Nanobody against a Streptomyces anti-sigma factor antagonist: what each mutation does at the interface

The target is an anti-sigma factor antagonist from Streptomyces, possibly one domain of the full protein. Proteins of this family bind anti-sigma factors and so help free sigma factors for transcription. No binding was measured here: the structures and the outcomes are all computed.

Target sequence: MNPPDARKDTATHTRQSPAPDDQQHAPHVDVRRTGTDRHLVTVRDALDLHTAHQLADALQPLLLTDGHSVLLDLSGVTFLDSTGLTCLIAAYRTARTNGARLVLIAPSERVRHMLALTGVDQVLRSYPTPDSVPDWSAR

The binder is a nanobody, a single antibody domain that usually grips its target with three loops, CDR1 to CDR3. Both chains are numbered sequentially from their first residue.

Starting nanobody: QVQLQESGGGLVQAGGSLRLSCAASGNIDDFISLGWYRQAPGKEREFVAAIILEEITNYADSVKGRFTISRDNAKNTVYLQMNSLKPEDTAVYYCASDFGRYWGQGTQVTVSS

The two are predicted to dock like this:
């Protein structure tokens, strides 16, 4: 059993980008409107049981609107498990039901492999960059 | 707490057919995916087939055209129809939901040459 962490100094919090977030709820999900009917949603680090609900909560209101496009940037995702895959498919279902579109941006080779092994890549198209996605807001 | 129970395994000659069943204790409409995986002796578990959102089927390349996955919501059951079986299909077959979040105990399929 490891001893408890006795050094609770906060002297370096301004420089430690990977520092543990003991204020909790550090955003793993960022939402940016990029057009009238277009949003870029960025998720980073793990997409798993701990984080999937944050992504689901961010995506749901965007995917309820007919004609809306959501670009989900996976470039910062380093880990994806069955809970994360379930989250992506649930989002696809919401988009399909409501006439919205969901596409993936820049999944890593490891993430692309998981998407292919599970068949998720048959329902969710990936693009290497946001600029490579056809402009749906031109209508 | 989800329970998945496979059945229908057994010994079959090469070229033969077998249908596996997976009964779920929960409502299978609550799962995003339902599928089959297999593990041969000395090898890692590998994907065989899945149904995603009740409509999208995906198969490993090694079983395409020979295996068919289906579901029966009234019986709360997922099936794997396996045709043109080969000795390399010999494995323990596992039912899984939500991309492997829940697993059954497995059923043995043995294909003799």
């Amino acid at each position: 059993m490891n001893p408890p962490d006795a050094r609770k100094d906060t002297a370096t919090h301004t420089r430690q980008s990977p520092a543990p977030d003991d204020q909790q709820h550090a955003p793993h999900v960022d939402v940016r409107r990029t057009g009238t009917d277009r949003h870029l949603v960025t998720v980073r680090d793990a997409l798993d049981l701990h984080t999937a609900h944050q992504l689901a909560d961010a995506l749901q209101p965007l995917l309820l609107t007919d004609g809306h496009s959501v670009l989900l940037d996976l470039s910062g995702v380093t880990f994806l498990d069955s809970t994360g895959l379930t989250c992506l498919i649930a989002a696809y279902r919401t988009a399909r039901t409501n006439g919205a579109r969901l596409v993936l941006i820049a999944p890593s080779e490891r993430v692309r492999h998981m998407l292919a092994l599970t068949g998720v890549d048959q329902v969710l198209r990936s693009y290497p960059t946001p600029d490579s996605v056809p402009d749906w807001s031109a209508r | 707490q989800v329970q998945l129970q496979e059945s229908g395994g057994g010994l079959v000659q090469a070229g033969g057919s077998l249908r596996l069943s997976c009964a779920a204790s929960g409502n299978i409409d609550d799962f995003i995916s339902l599928g089959w995986y297999r593990q041969a002796p000395g090898k890692e578990r590998e994907f065989v087939a899945a149904i995603i959102l009740e409509e999208i089927t995906n198969y490993a390349d090694s079983v395409k055209g020979r295996f068919t996955i289906s579901r029966d919501n009234a019986k709360n059951t997922v099936y794997l129809q396996m045709n043109s079986l080969k000795p390399e299909d010999t494995a323990v077959y596992y039912c899984a939901s939500d991309f492997g979040r829940y697993w059954g105990q497995g059923t043995q399929v043995t294909v003799s040459s």

The modelled site is mostly helical. Target residues S82, L85, T86, I89, A90, Y92, R93 and R96 form one stretch, and A116 to V123 form another, with G119 in a loop. It offers greasy side chains (L85, I89, V120, V123), two arginines and some polar groups. In the starting model, binder F99 in CDR3 sits among S82, L85, T86, I89, T118 and V120. I32 in CDR1 covers T86, I89 and A90. In CDR2, I52, L53 and I56 add greasy contacts, E55 pairs with R96, and N58 meets G119 and Q122. Each trial below is compared with the current lead, meaning the best design up to that point.

1. Trial 1 is D98T, in CDR3 beside F99. In the starting design, D98 only grazes target residues S82 and T86. The mutation is computed to be strongly unfavorable, and the starting design remains the lead. With T98 the model no longer settles on a dependable placement of the binder. Threonine removes a negative charge, but D98's slight contacts don't explain so large a loss.

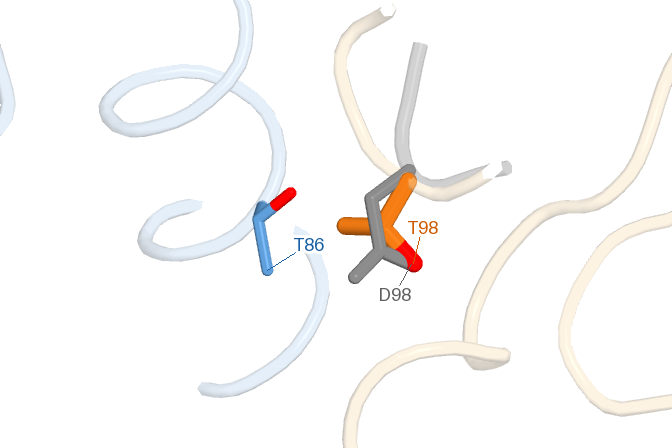
D98T in close-up, laid onto the earlier design's pose, with the old side chain gray, the new one orange and target residue T86 blue. These views use one predicted model apiece and draw its polar contacts as dashes; the text follows the consensus of the predictions, so the two can differ.

2. Trial 2 is N58S, at the end of CDR2. N58 rests against target residues G119 and Q122 and hydrogen-bonds to Q122. This mutation is computed to be strongly favorable, so S58 enters the current lead. The S58 side chain hydrogen-bonds to the backbone of G119 and still touches Q122, while the old hydrogen bond to Q122 is gone. A likely reason is size: serine is smaller than asparagine but keeps a polar group to offer the G119 backbone.

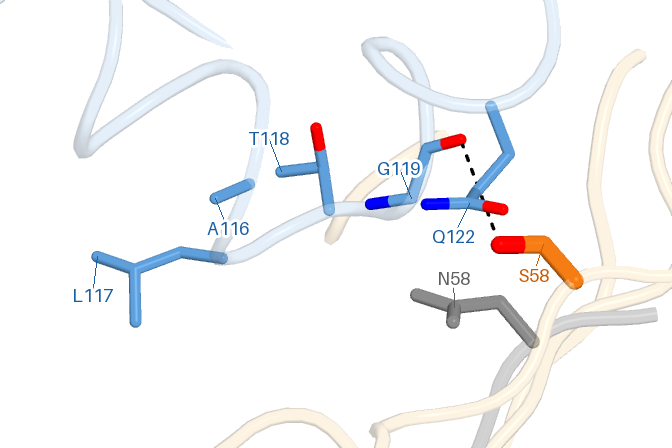
N58S in close-up, with target residues A116, L117, T118, G119 and Q122.

3. Trial 3 is R101D, in CDR3. R101 makes only slight contact with target residue S82. The swap is computed to be unfavorable, and R101 stays. Yet D101 gains a hydrogen bond to S82 in the model, so the contacts don't account for the result. The mutation also turns a positive charge into a negative one, which may matter in ways the listed contacts don't show.

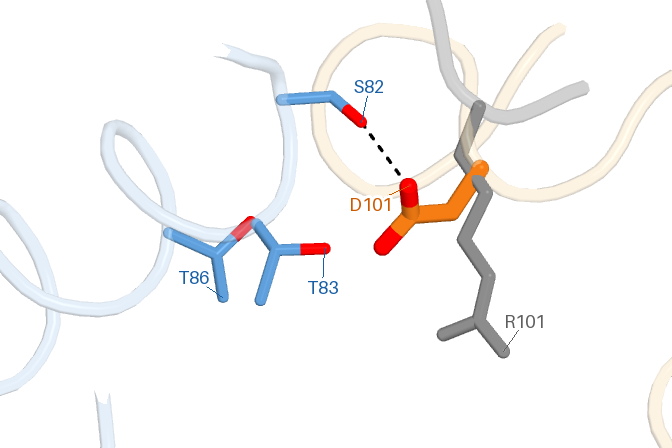
R101D in close-up, with target residues S82, T83 and T86.

4. Trial 4 is F99D, at the center of the CDR3 contact. F99 lies against target residues S82, L85, T86, I89, T118 and V120. The change is computed to be strongly unfavorable, and the current lead keeps F99. The model gives no reliable placement for the D99 version. The probable reason is polarity: a charged aspartate is a poor partner for greasy neighbors such as L85, I89 and V120.

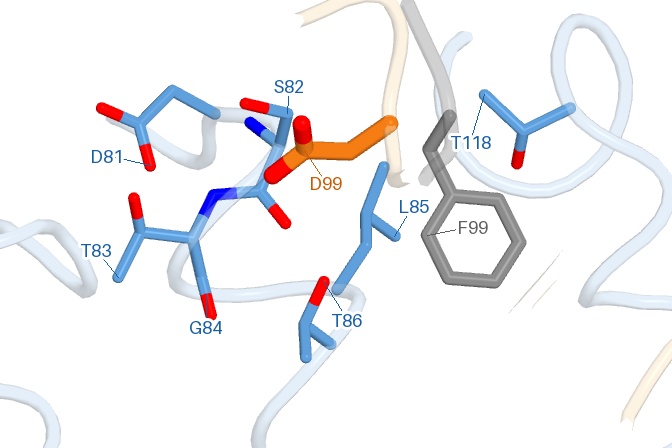
F99D in close-up, laid onto the earlier design's pose, with target residues D81, S82, T83, G84, L85, T86 and T118.

5. Trial 5 is F99L, at the same position and with the same six target neighbors, but this time the new side chain is greasy too. It is also computed to be strongly unfavorable, so F99 stays in place. Once more the predicted pose can't be trusted. Since leucine is hydrophobic, greasiness alone doesn't seem to be enough here; the larger, flat aromatic ring of phenylalanine probably fills the site better.

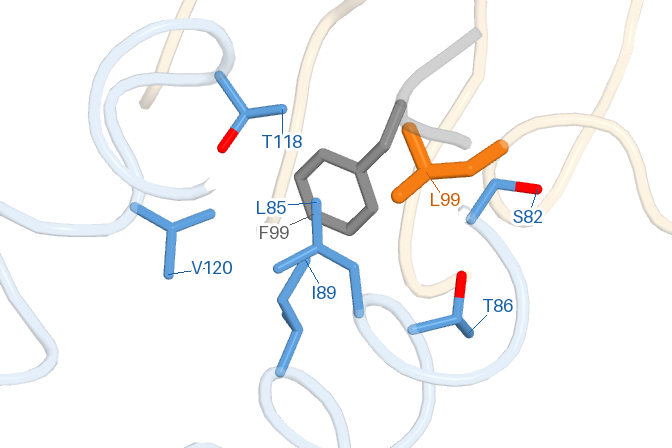
F99L in close-up, with target residues S82, L85, T86, I89, T118 and V120.

6. Trial 6 is L53T, in the middle of CDR2. L53 sits on target residues I89, Y92 and R93. The mutation is computed to be strongly unfavorable, and L53 is retained. The model can't place the T53 version with any certainty. Threonine is smaller and more polar than leucine, so it probably covers this largely greasy patch less well.

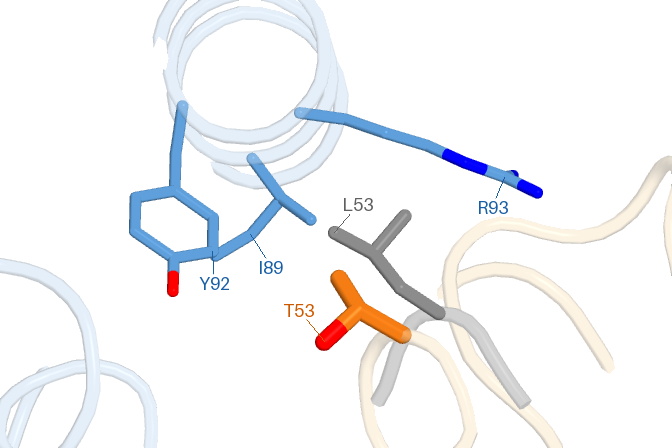
L53T in close-up, with target residues I89, Y92 and R93.

7. Trial 7 is E55D, also in CDR2. E55 pairs with target residue R96 in the starting model, but in the current lead, which carries S58, it holds no steady contact. E55D is computed to be favorable, and D55 joins the lead. D55 forms a salt bridge with R96, and S58 now also rests against G119. Opposite charges attract, and the shorter acid seems to hold the arginine more steadily in this model.

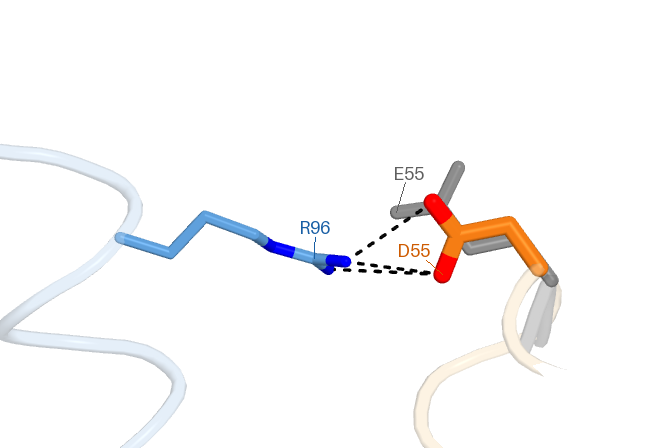
E55D in close-up, with target residue R96.

8. Trial 8 is D29S + F31M + I52L + T57L. In the current lead, D29 and F31 in CDR1 and T57 in CDR2 have no steady target contact, while I52 lies against I89, V120 and V123. Together the four are computed to be favorable, and all are carried forward. L52 keeps I89 and V120 but loses V123, which L57 just reaches. Elsewhere, L53 adds A90 and a hydrogen bond from its own backbone to R93, and D55 gains a salt bridge with R93. In exchange, I32 lets go of T86 and I89, and F47 of L117. The fuller contacts of L53 and D55 may explain the gain, but no single mutation can be credited.

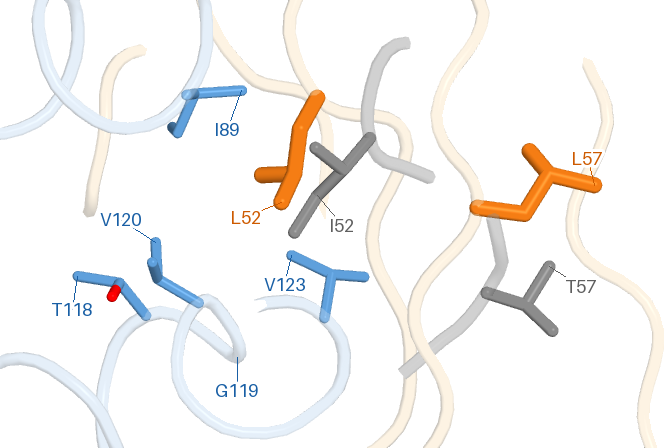
I52L and T57L in close-up, with target residues I89, T118, G119, V120 and V123.

9. Trial 9 is M31F + L52I + L57T + S58N, which returns four positions to their starting residues. In the lead, M31 is free of the target, L52 touches I89 and V120, L57 skims V123, and S58 hydrogen-bonds to the backbone of G119. The set is computed to be unfavorable, and the lead is unchanged. The pose shifts: I32 regains T86, I89 and A90, and N58 sits on G119 and Q122. However, I52 keeps only I89, F47 loses T118 and G119, and Y37 loses its hydrogen bond to the backbone of L117. Those losses plausibly outweigh the gains, though the four mutations can't be separated.

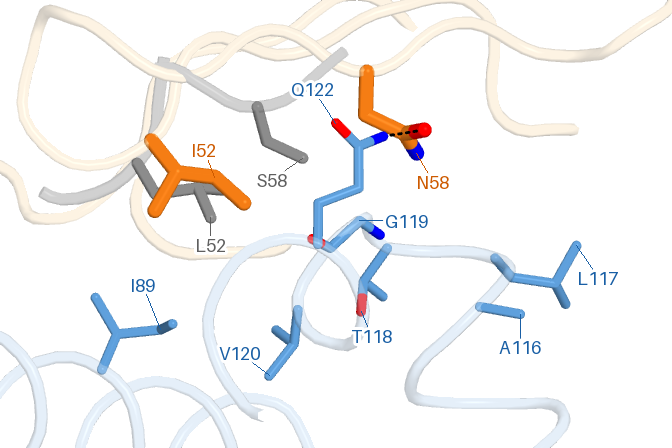
L52I and S58N in close-up, with target residues I89, A116, L117, T118, G119, V120 and Q122.

10. Trial 10 is E54W, in CDR2. E54 only brushes target residue R93. The mutation is computed to be unfavorable, and E54 stays. W54 does gain contacts, lying on I89, A90 and R93. At the same time L53 gives up I89 and A90 for T86, and L52 loses V120. The likely cause is bulk: the large tryptophan seems to take over surface that the leucines were already using.

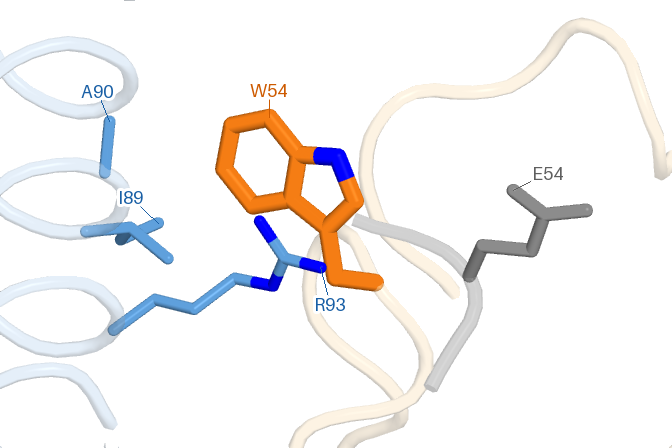
E54W in close-up, the old binder laid onto the new pose, with target residues I89, A90 and R93.

11. Trial 11 is L53V + I56L + S58P + F99V. In the lead, L53 covers I89, A90 and R93 and hydrogen-bonds to R93 through its backbone. I56 touches Y92, R93 and V123, S58 bonds to the G119 backbone, and F99 sits among S82, L85, I89 and T118. The combination is computed to be strongly unfavorable, and none of it is kept. No dependable pose comes out. Valine is much smaller than phenylalanine and may leave the F99 site underfilled, but the trial can't isolate that effect.

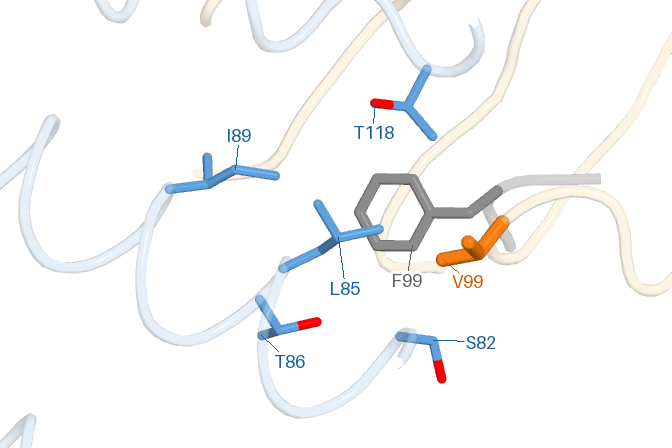
F99V in close-up, laid onto the earlier design's pose, with target residues S82, L85, T86, I89 and T118.

12. Trial 12 is L53I + I56Y + L57W + Y59S. L53 and I56 have the contacts just described, L57 skims V123, and Y59 skims Q122. The group is computed to be strongly unfavorable, and the lead holds. The model again fails to seat the binder reliably. Tyrosine and tryptophan are both bulkier than the residues they replace, so crowding is possible, but the blame can't be assigned to any one change.

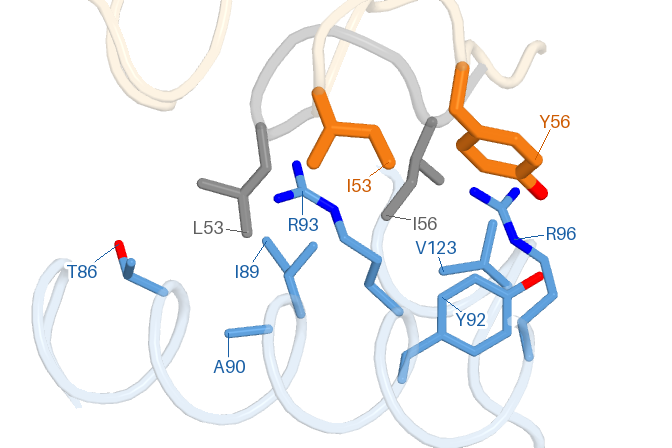
L53I and I56Y in close-up, laid onto the earlier design's pose, with target residues T86, I89, A90, Y92, R93, R96 and V123.

13. Trial 13 is E54D + I56R + S58F + F99L. The residues replaced are E54, which grazes R93; I56, on Y92, R93 and V123; S58, bonded to the G119 backbone; and F99, in its pocket of S82, L85, I89 and T118. The outcome is computed to be strongly unfavorable, and the lead stands. The resulting pose is unreliable. F99L had a similarly large cost alone in trial 5, in an earlier lead, so it may contribute here; the other three remain unresolved.

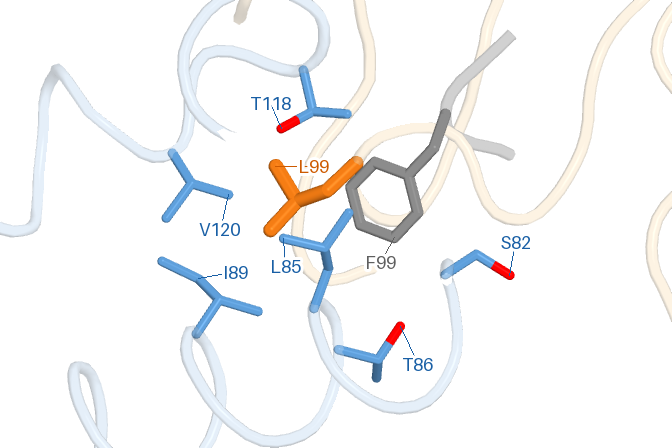
F99L in close-up, with target residues S82, L85, T86, I89, T118 and V120.

14. Trial 14 is L34I, in CDR1. L34 has no steady contact with the target. The mutation is computed to be neutral, and the lead keeps L34. I34 doesn't touch the target either. That fits a swap between two greasy side chains of equal size away from the interface.

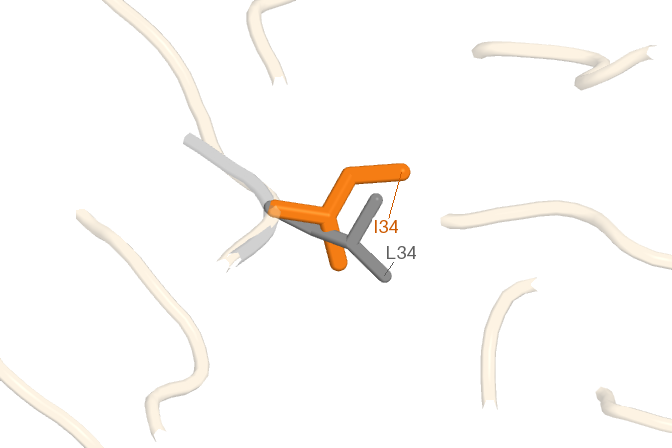
L34I in close-up, where no target residue is close enough to be drawn.

15. Trial 15 is L53H + I56G + L57I + F99Y. It replaces the L53 contacts with I89, A90 and R93, the I56 contacts with Y92, R93 and V123, the light touch of L57 on V123, and F99 among S82, L85, I89 and T118. The set is computed to be strongly unfavorable, and nothing is carried forward. The model finds no trustworthy pose. Glycine has no side chain with which to replace I56's contacts, which may be part of the problem, but the four effects stay entangled.

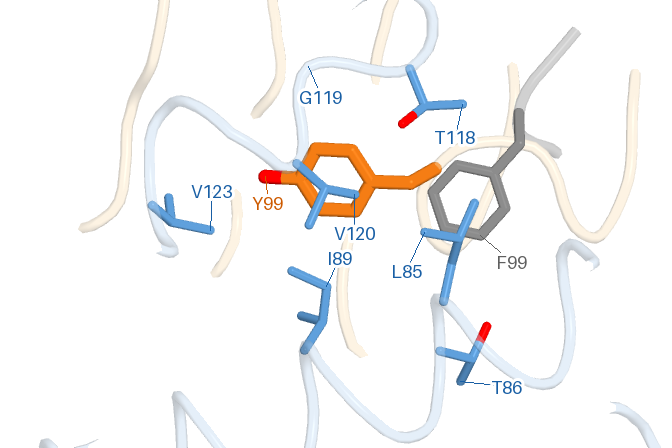
F99Y in close-up, with target residues L85, T86, I89, T118, G119, V120 and V123.

The overall best is the lead from trial 8, which carries N58S + E55D + D29S + F31M + I52L + T57L. It is computed to be strongly favorable relative to the starting design.

Final nanobody: QVQLQESGGGLVQAGGSLRLSCAASGNISDMISLGWYRQAPGKEREFVAAILLEDILSYADSVKGRFTISRDNAKNTVYLQMNSLKPEDTAVYYCASDFGRYWGQGTQVTVSS

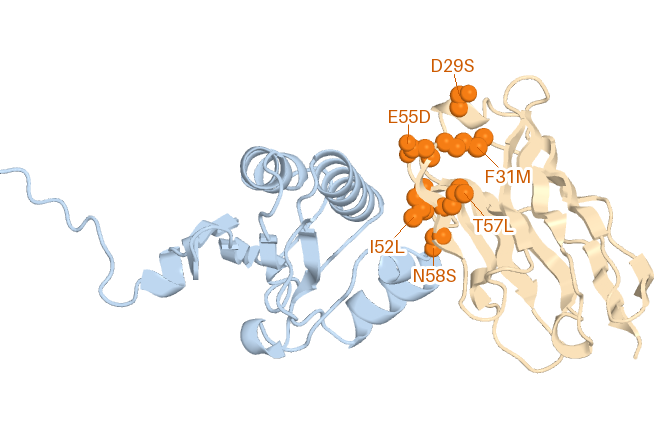
The whole final complex, target pale blue and binder pale orange, with the side chains that differ from the start shown as orange spheres.

What does this target want from a binder? The predictions favor a greasy core with a few well-placed polar contacts around it. Position 99 needs phenylalanine: aspartate and leucine each fail alone, while valine and tyrosine fail only within groups. Position 53 favors leucine over I89, A90 and R93. Threonine is costly there by itself; valine, isoleucine and histidine appear only in losing combinations.

Position 52 suits a greasy side chain near I89 and V120, but whether leucine truly beats isoleucine is not isolated. Isoleucine at 56 covers Y92, R93 and V123, and its replacements were tried only in groups.

Around the core, position 58 favors a small polar serine that reaches the G119 backbone. Position 55 favors aspartate, a negative charge facing R93 and R96. Framework residues Y37, F47 and K64 also touch the target in the final model, at L117, at T118 and G119, and at Q122, but were never varied.

The predictions advise against placing a charge or a smaller greasy residue at 99, a small polar one at 53, or a bulky tryptophan at 54. They also favor keeping D98 and R101, for reasons the contacts leave open. Position 34 tolerates either leucine or isoleucine.